# Editing a nanobody against a DUF4177 domain-containing protein

The surface this nanobody covers is a largely hydrophobic patch of helix and strand, with acidic side chains alongside. It belongs to the target, a DUF4177 domain-containing protein from Desulfobulbales. All structures and binding effects here are computed, not measured, and may be mistaken.

Target sequence: MKIIIGIFQNKEEVTKFHKYRMLDISSLTEVGPFFSKNQALSWMKELHSQIDNSEVAYIPENGDSKLKWYGFTFEE

Starting nanobody: DVQLQASGGGSVQAGGSLRLSCVASQNILRFFQIGWYRQVPGSQRERVALILLDNPVYAGSVEGRFTISRDNAKNSIYLQMNNLKPEDSAVYYCRALSSSAYWGQGTQVTVSS

Modelled complex:
Amino acid sequence: MKIIIGIFQNKEEVTKFHKYRMLDISSLTEVGPFFSKNQALSWMKELHSQIDNSEVAYIPENGDSKLKWYGFTFEE
Amino acid sequence: DVQLQASGGGSVQAGGSLRLSCVASQNILRFFQIGWYRQVPGSQRERVALILLDNPVYAGSVEGRFTISRDNAKNSIYLQMNNLKPEDSAVYYCRALSSSAYWGQGTQVTVSS
Repeated sequence: MKIIIGIFQNKEEVTKFHKYRMLDISSLTEVGPFFSKNQALSWMKELHSQIDNSEVAYIPENGDSKLKWYGFTFEE
Repeated sequence: DVQLQASGGGSVQAGGSLRLSCVASQNILRFFQIGWYRQVPGSQRERVALILLDNPVYAGSVEGRFTISRDNAKNSIYLQMNNLKPEDSAVYYCRALSSSAYWGQGTQVTVSS
């Protein structure tokens, strides 16, 4: 089993991503809120370091500094 | 291998409380995700409450009413279920996740109106 990891601000991003990667929506886990992108990135990096079979698969290039951040995982 | 023993289910009236327990045969710090799922006959198993690393995560339908906790010294997780509703009736399963997923046996929760 492989764990797919990402961070996001809007739930629409996760909806589009899971369809693009053909992931099972029933395996979606969301965490947050994080109050900065750096906080979400730190969570993501720690999770990835603890899981041998994992992929950091989604990080938005840009973000809105006025919005909160969240993390997600899928099981593939 | 990994054994998970879930307990604490039973019958209560609406508004009541129950506490579920799950004891792992190995150190629970080996699992990056551990928590509770539930299933009503004829439906898919749904997530209820998980600890992902150190972050508790709740289904929207139980947030504010259920509390997941972990006791690392006892290799145990717990689900405190308050203000129970008939729609919380289900078989509850604990699950631990590492390189593989491990499931406990189910424990029945029945909430009558």

All three binding loops take part. In CDR1, Phe32 rests against target Ile3 and Ile51. In CDR2, Leu52 and Asn55 meet target Val31, Leu53 meets target Glu46 and Leu47, and Val57 meets target Thr29. In CDR3, Arg95 forms a salt bridge with target Glu75, while Leu97 lies against target Met1 and Glu75. The binder's framework adds a hydrogen bond from Arg47 to the backbone of target Leu28.

Each variant is made from the best design so far, called the template, and compared with it.

## Variant 1

If alanine 101 to serine goes ahead, the template is predicted to remain by far the better binder. Ala101, in CDR3, only grazes target Met1, yet with serine no reliable complex is modelled. Such a light contact does not explain so large a loss.

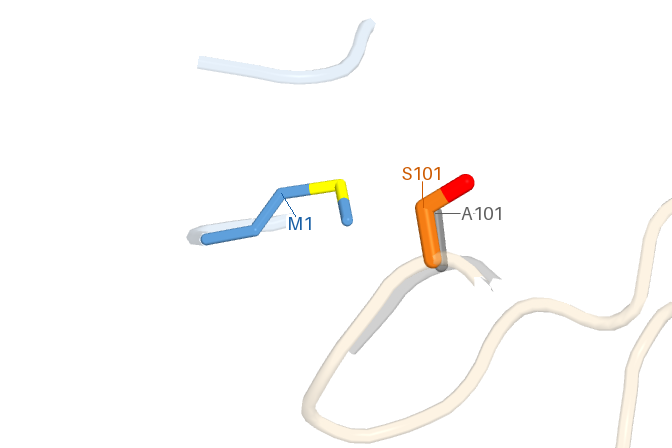
Alanine 101 to serine, laid onto the template's pose near target Met1, with the old side chain gray, the new one orange and target residues blue. In every panel, a dashed line is a polar contact in that particular model; only those that persist from model to model count as bonds in the text.

## Variant 2

The status of leucine 29 to serine with leucine 53 to methionine is improved predicted affinity. Binder position 29, in CDR1, makes no lasting contact in either form. In CDR2, Met53 keeps leucine's contacts with target Glu46 and Leu47 and adds target Trp43. Its longer, flexible chain may follow the helix more closely, though neither edit is tested alone. Both enter the template.

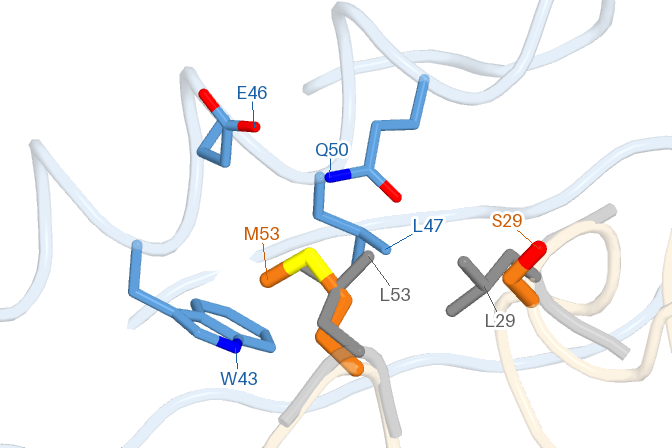
Leucine 53 to methionine and leucine 29 to serine, with target Trp43, Glu46, Leu47 and Gln50.

## Variant 3

Between the template and the isoleucine 34 to valine variant, the better predicted binder is the variant. Neither side chain at this CDR1 position steadily touches the target, but binder Leu52 gains contact with target Leu47. The smaller residue may act indirectly, letting its neighbours settle differently. Val34 is carried forward.

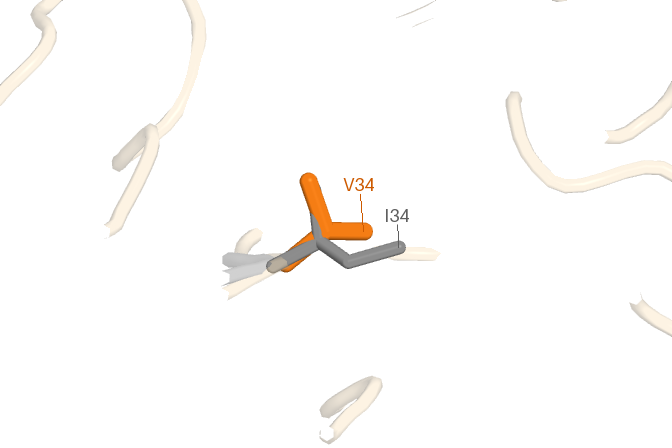
Isoleucine 34 to valine, with no target residue close enough to draw.

## Variant 4

In terms of modelled binding, leucine 52 to histidine with asparagine 55 to leucine is an improvement. His52 keeps target Val31 and Leu47, gives up target Thr29, and both touches and hydrogen-bonds to target Trp43. Binder position 55 moves from target Val31 to Phe34, a natural nonpolar partner for leucine.

These gains apparently outweigh losses elsewhere: binder Arg47 loses a hydrogen bond to target Thr29, binder Leu50 eases off that threonine, and binder Met53 leaves target Gln50. Both CDR2 edits join the template, their separate shares unknown.

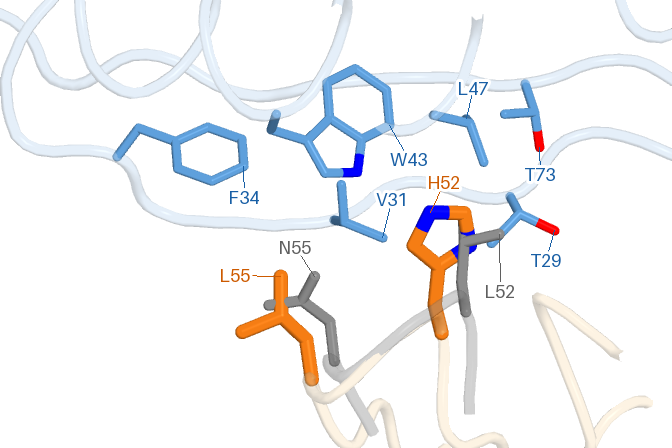
Leucine 52 to histidine and asparagine 55 to leucine, with target Thr29, Val31, Phe34, Trp43 and Leu47.

## Variant 5

If methionine 53 to leucine and leucine 55 to phenylalanine go ahead, the template is expected to stay the better binder. Leu53 holds target Leu47 but loses target Glu46, while Phe55 meets target Phe34 just as leucine does. Either the shorter reach or the bulkier ring could be responsible.

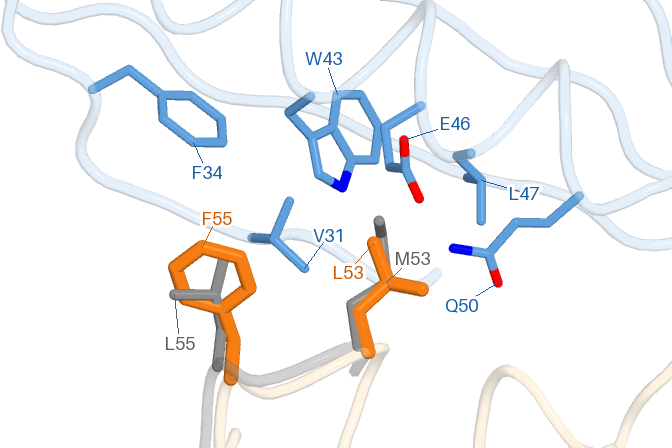
Methionine 53 to leucine and leucine 55 to phenylalanine, with target Phe34, Glu46 and Leu47.

## Variant 6

For leucine 55 to aspartate with leucine 97 to isoleucine, predicted affinity is sharply diminished. The template's leucines cover target Phe34, Met1 and Glu75, whereas the variant cannot be placed with any certainty. A charge beside an aromatic ring may be costly, and isoleucine's branch near the backbone may fit CDR3 poorly.

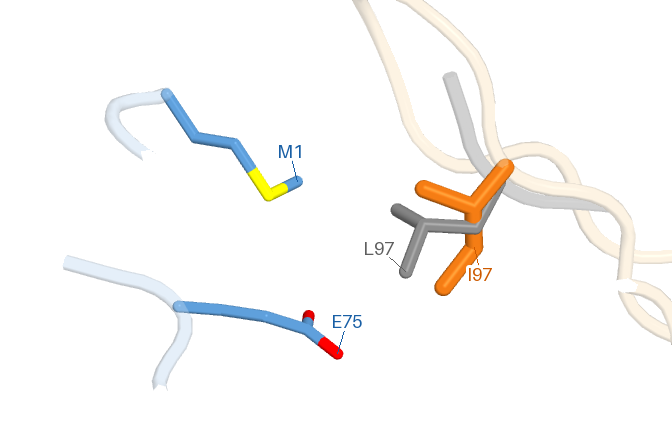
Leucine 97 to isoleucine, laid onto the template's pose beside target Met1 and Glu75.

## Variant 7

Between the template and the variant with phenylalanine 32 to tryptophan and leucine 97 to lysine, the template is much the better predicted binder. Phe32 sits among target Ile3, Leu47 and Ile51, where tryptophan may be too large. Lysine could in principle pair with target Glu75, but it replaces a hydrophobic partner of target Met1. No dependable structure emerges to check either idea.

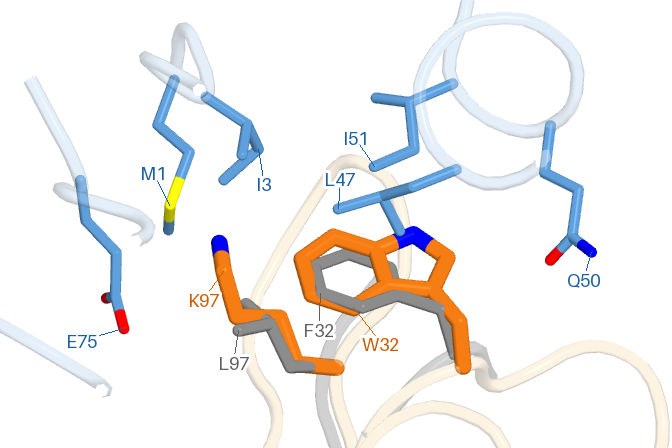
Phenylalanine 32 to tryptophan and leucine 97 to lysine on the template's pose, with target Met1, Ile3, Leu47, Ile51 and Glu75.

## Variant 8

In terms of computed binding, leucine 55 to arginine with arginine 95 to glycine is a long step backward. The variant's placement is uncertain, but glycine cannot supply the salt bridge to target Glu75, and Arg55 puts a charge where leucine meets target Phe34. Either could hurt.

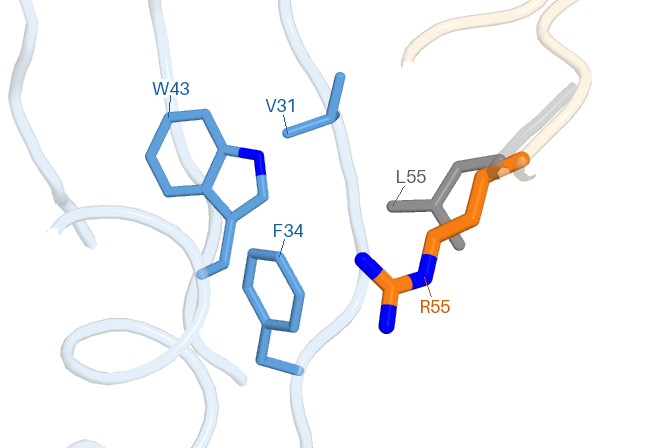
Leucine 55 to arginine on the template's pose, with target Val31, Phe34 and Trp43.

## Variant 9

If histidine 52 to leucine and aspartate 54 to glycine go ahead, the template is predicted to bind far better than the result. Leu52 touches target Thr29 and Val31, losing target Leu47 and Trp43, hydrogen bond included. Binder Ser99 also loses its backbone hydrogen bond with target Met1.

Binder Arg47 and Leu50 regain target Thr29, and binder Met53 regains target Gln50, without making up the difference. This suggests that histidine matters, although glycine at binder position 54, which has no steady contact either way, may loosen CDR2.

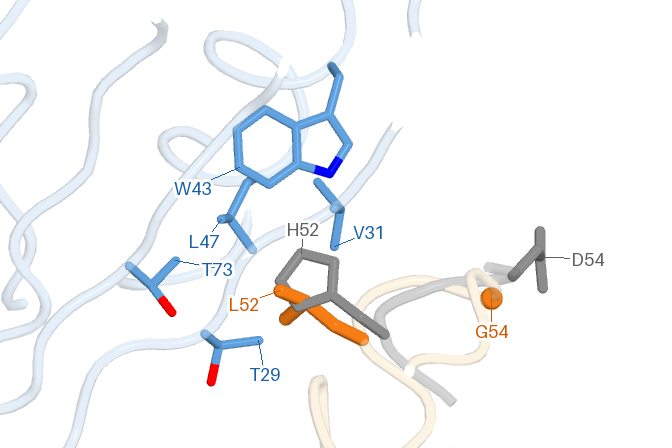
Histidine 52 to leucine and aspartate 54 to glycine, with target Thr29, Val31, Trp43 and Leu47.

## Variant 10

The status of phenylalanine 32 to tyrosine with alanine 101 to asparagine is greatly reduced predicted affinity. No trustworthy arrangement is found. Both edits add polar groups near nonpolar partners, the first by target Ile3, Leu47 and Ile51, the second by target Met1. Shedding water there may cost more than it returns.

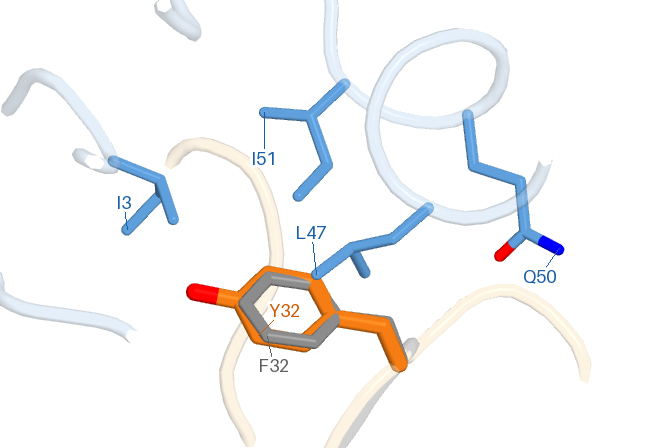
Phenylalanine 32 to tyrosine on the template's pose, with target Ile3, Leu47, Gln50 and Ile51.

## Variant 11

Of the template and the variant with leucine 97 to phenylalanine and serine 98 to glutamine, the better modelled binder is the template, by a wide margin. Leu97 lies against target Met1 and Glu75, and Ser98 brushes target Ile3. Enlarging both may crowd CDR3, though the variant's contacts remain unresolved.

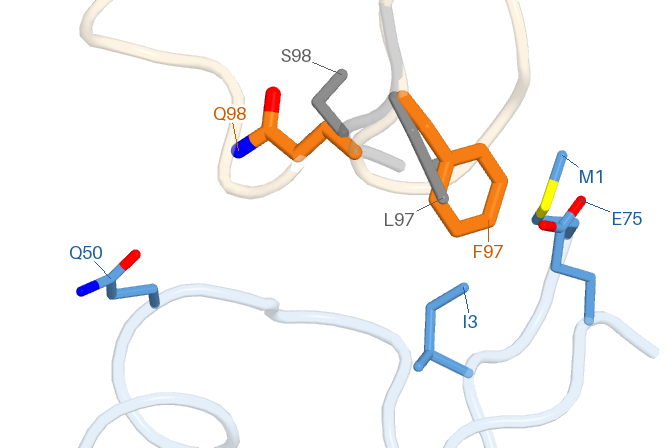
Leucine 97 to phenylalanine and serine 98 to glutamine on the template's pose, with target Met1, Ile3 and Glu75.

## Variant 12

For predicted binding, phenylalanine 32 to leucine is a large step backward. This edit alone leaves the nanobody without a convincing fit. Leucine is still hydrophobic, so the cluster of target Ile3, Leu47 and Ile51 appears to need the size or flat shape of the phenyl ring as well.

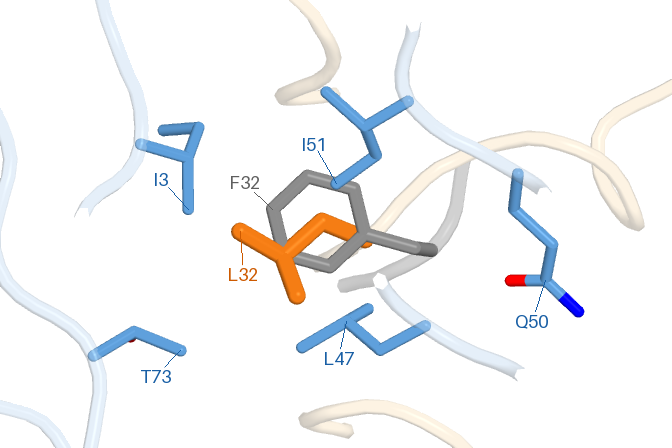
Phenylalanine 32 to leucine, with target Ile3, Leu47 and Ile51.

## Variant 13

If leucine 55 to tyrosine goes ahead, the template is expected to remain the stronger binder. Tyr55 keeps target Phe34 and adds target Trp43, so the contacts do not account for the decline. Together with the phenylalanine in variant 5, it suggests that an aromatic ring suits this position less well than leucine.

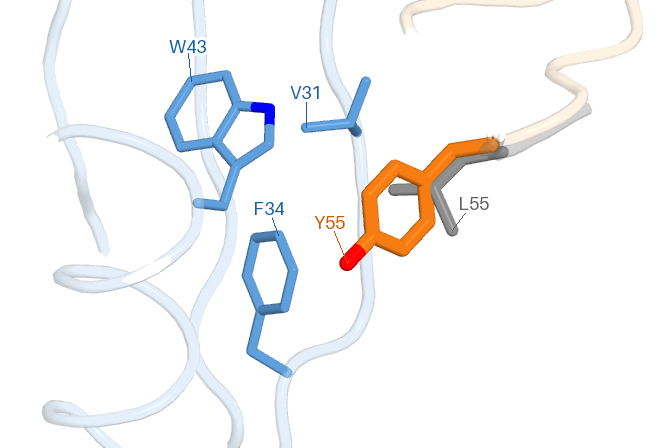
Leucine 55 to tyrosine, with target Val31, Phe34 and Trp43.

## Variant 14

With serine 99 to asparagine, predicted affinity stays about level. The backbone hydrogen bond between this CDR3 residue and target Met1 persists, and asparagine adds hydrogen bonds to the backbone of target Met1 and Asn53, also resting against the latter. These new bonds may merely replace bonds to water. The template keeps serine.

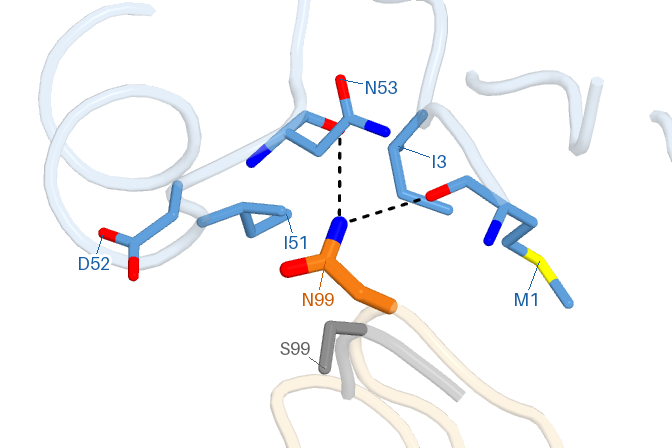
Serine 99 to asparagine, with target Met1, Ile3, Ile51, Asp52 and Asn53.

## Variant 15

Between the template and the variant with leucine 50 to serine and arginine 95 to methionine, the predictions strongly favor the template. Leu50, in CDR2, only skims target Thr29, whereas Arg95 pairs with target Glu75. Uncharged methionine cannot keep that bridge, a plausible reason why no clear binding mode appears, though the serine may contribute.

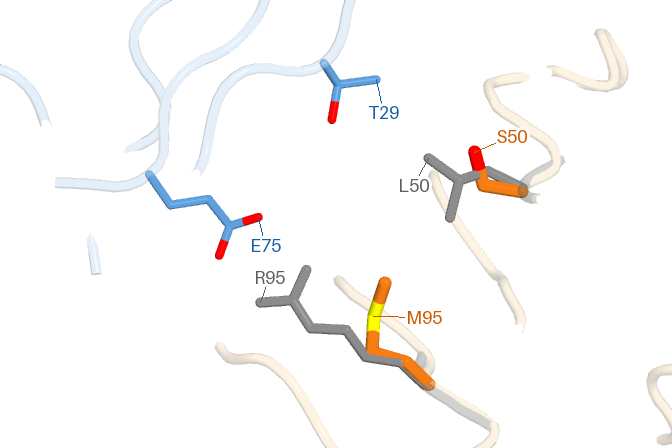
Arginine 95 to methionine and leucine 50 to serine on the template's pose, with target Thr29 and Glu75.

## Variant 16

In terms of modelled binding, leucine 55 to arginine with serine 98 to asparagine is a major loss. Arg55 still meets target Phe34, Asn98 still grazes target Ile3, and binder Arg47 gains a hydrogen bond to target Thr29. The contacts leave the loss unexplained, although a charge against a nonpolar surface is one possible cause.

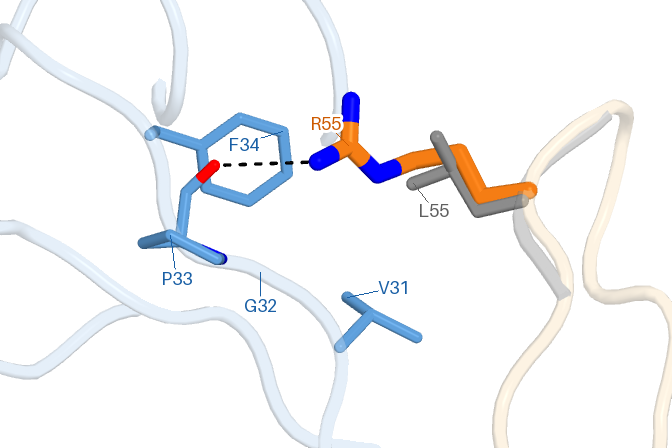
Leucine 55 to arginine, with target Val31, Gly32, Pro33 and Phe34.

## Variant 17

If histidine 52 to methionine and arginine 95 to serine go ahead, the template is predicted to stay far ahead. The variant finds no well-defined position on the target. Methionine is a poor substitute for histidine in the hydrogen bond to target Trp43, and serine has no charge for target Glu75, so both polar anchors are probably lost.

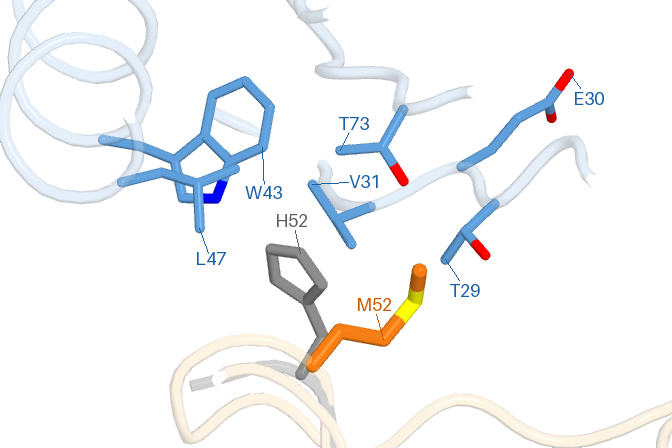
Histidine 52 to methionine on the template's pose, with target Val31, Trp43 and Leu47.

## Variant 18

The status of arginine 95 to glutamine with leucine 97 to methionine is much weaker computed affinity. The modelled complex is too uncertain to read. Glutamine can form hydrogen bonds but no salt bridge with target Glu75, and methionine may not reproduce leucine's fit against target Met1 and Glu75.

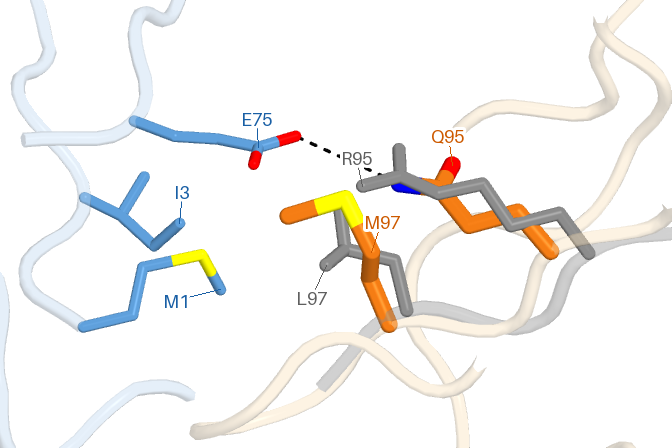
Leucine 97 to methionine and arginine 95 to glutamine, with target Met1, Ile3 and Glu75.

## Variant 19

Of the template and the variant with valine 57 to leucine and serine 98 to alanine, neither is clearly the better predicted binder. Leu57 adds target Thr29 to faint contacts with target Glu30 and Val31, and Ala98, like serine, hardly reaches target Ile3. Binder Arg47 gains a hydrogen bond to target Thr29 while binder Leu55 leaves target Phe34, changes that may cancel. The template stands.

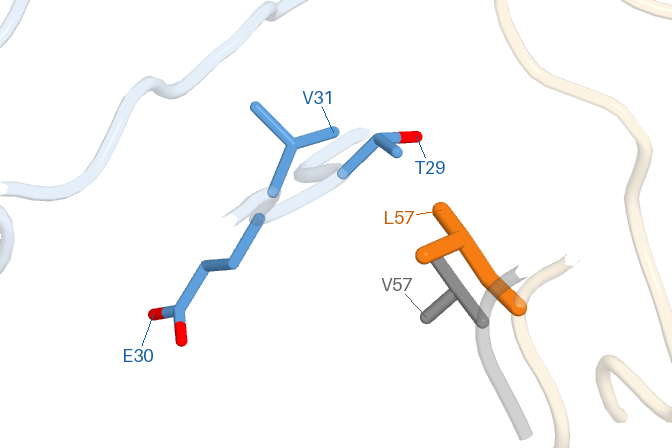
Valine 57 to leucine, with target Thr29, Glu30 and Val31.

## The final design and what the target wants

The best design is variant 4, predicted to bind far better than the start, with a confidently modelled interface. It carries leucine 29 to serine, isoleucine 34 to valine, leucine 52 to histidine, leucine 53 to methionine and asparagine 55 to leucine.

Final nanobody: DVQLQASGGGSVQAGGSLRLSCVASQNISRFFQVGWYRQVPGSQRERVALIHMDLPVYAGSVEGRFTISRDNAKNSIYLQMNNLKPEDSAVYYCRALSSSAYWGQGTQVTVSS

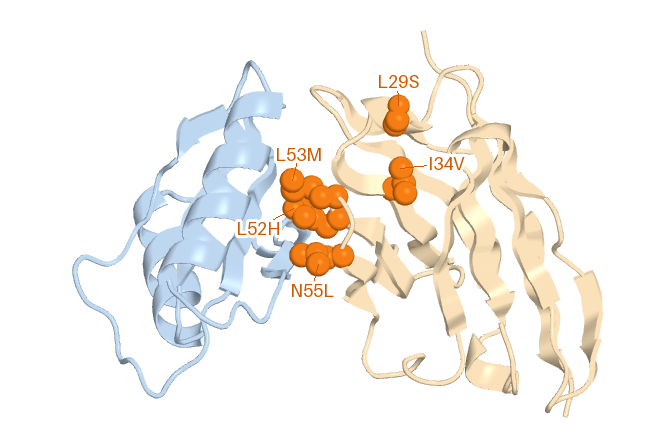
The final complex, with the target pale blue, the binder pale orange and the side chains that differ from the start as orange spheres.

The predictions favor phenylalanine at binder position 32, against target Ile3, Leu47 and Ile51, and valine over isoleucine at nearby binder position 34. In CDR2 they favor His52, which combines packing on target Val31 and Leu47 with a hydrogen bond to target Trp43. Beside it they prefer flexible Met53 along target Glu46 and Leu47, and aliphatic Leu55 against target Phe34.

In CDR3 they favor positively charged Arg95 opposite target Glu75, hydrophobic Leu97 against target Met1 and Glu75, and alanine at position 101. Binder Arg47 and the backbone of binder Ser99 add hydrogen bonds to the target's backbone. Binder positions 57, 98 and 99 accept some modest edits without predicted gain.

The predictions argue against replacing binder Phe32, adding polarity at binder position 101, placing an aromatic or charged residue at binder position 55, and giving up binder His52, Arg95 or Leu97. The warnings about those last three, and about charge at position 55, rest on paired edits and are less certain.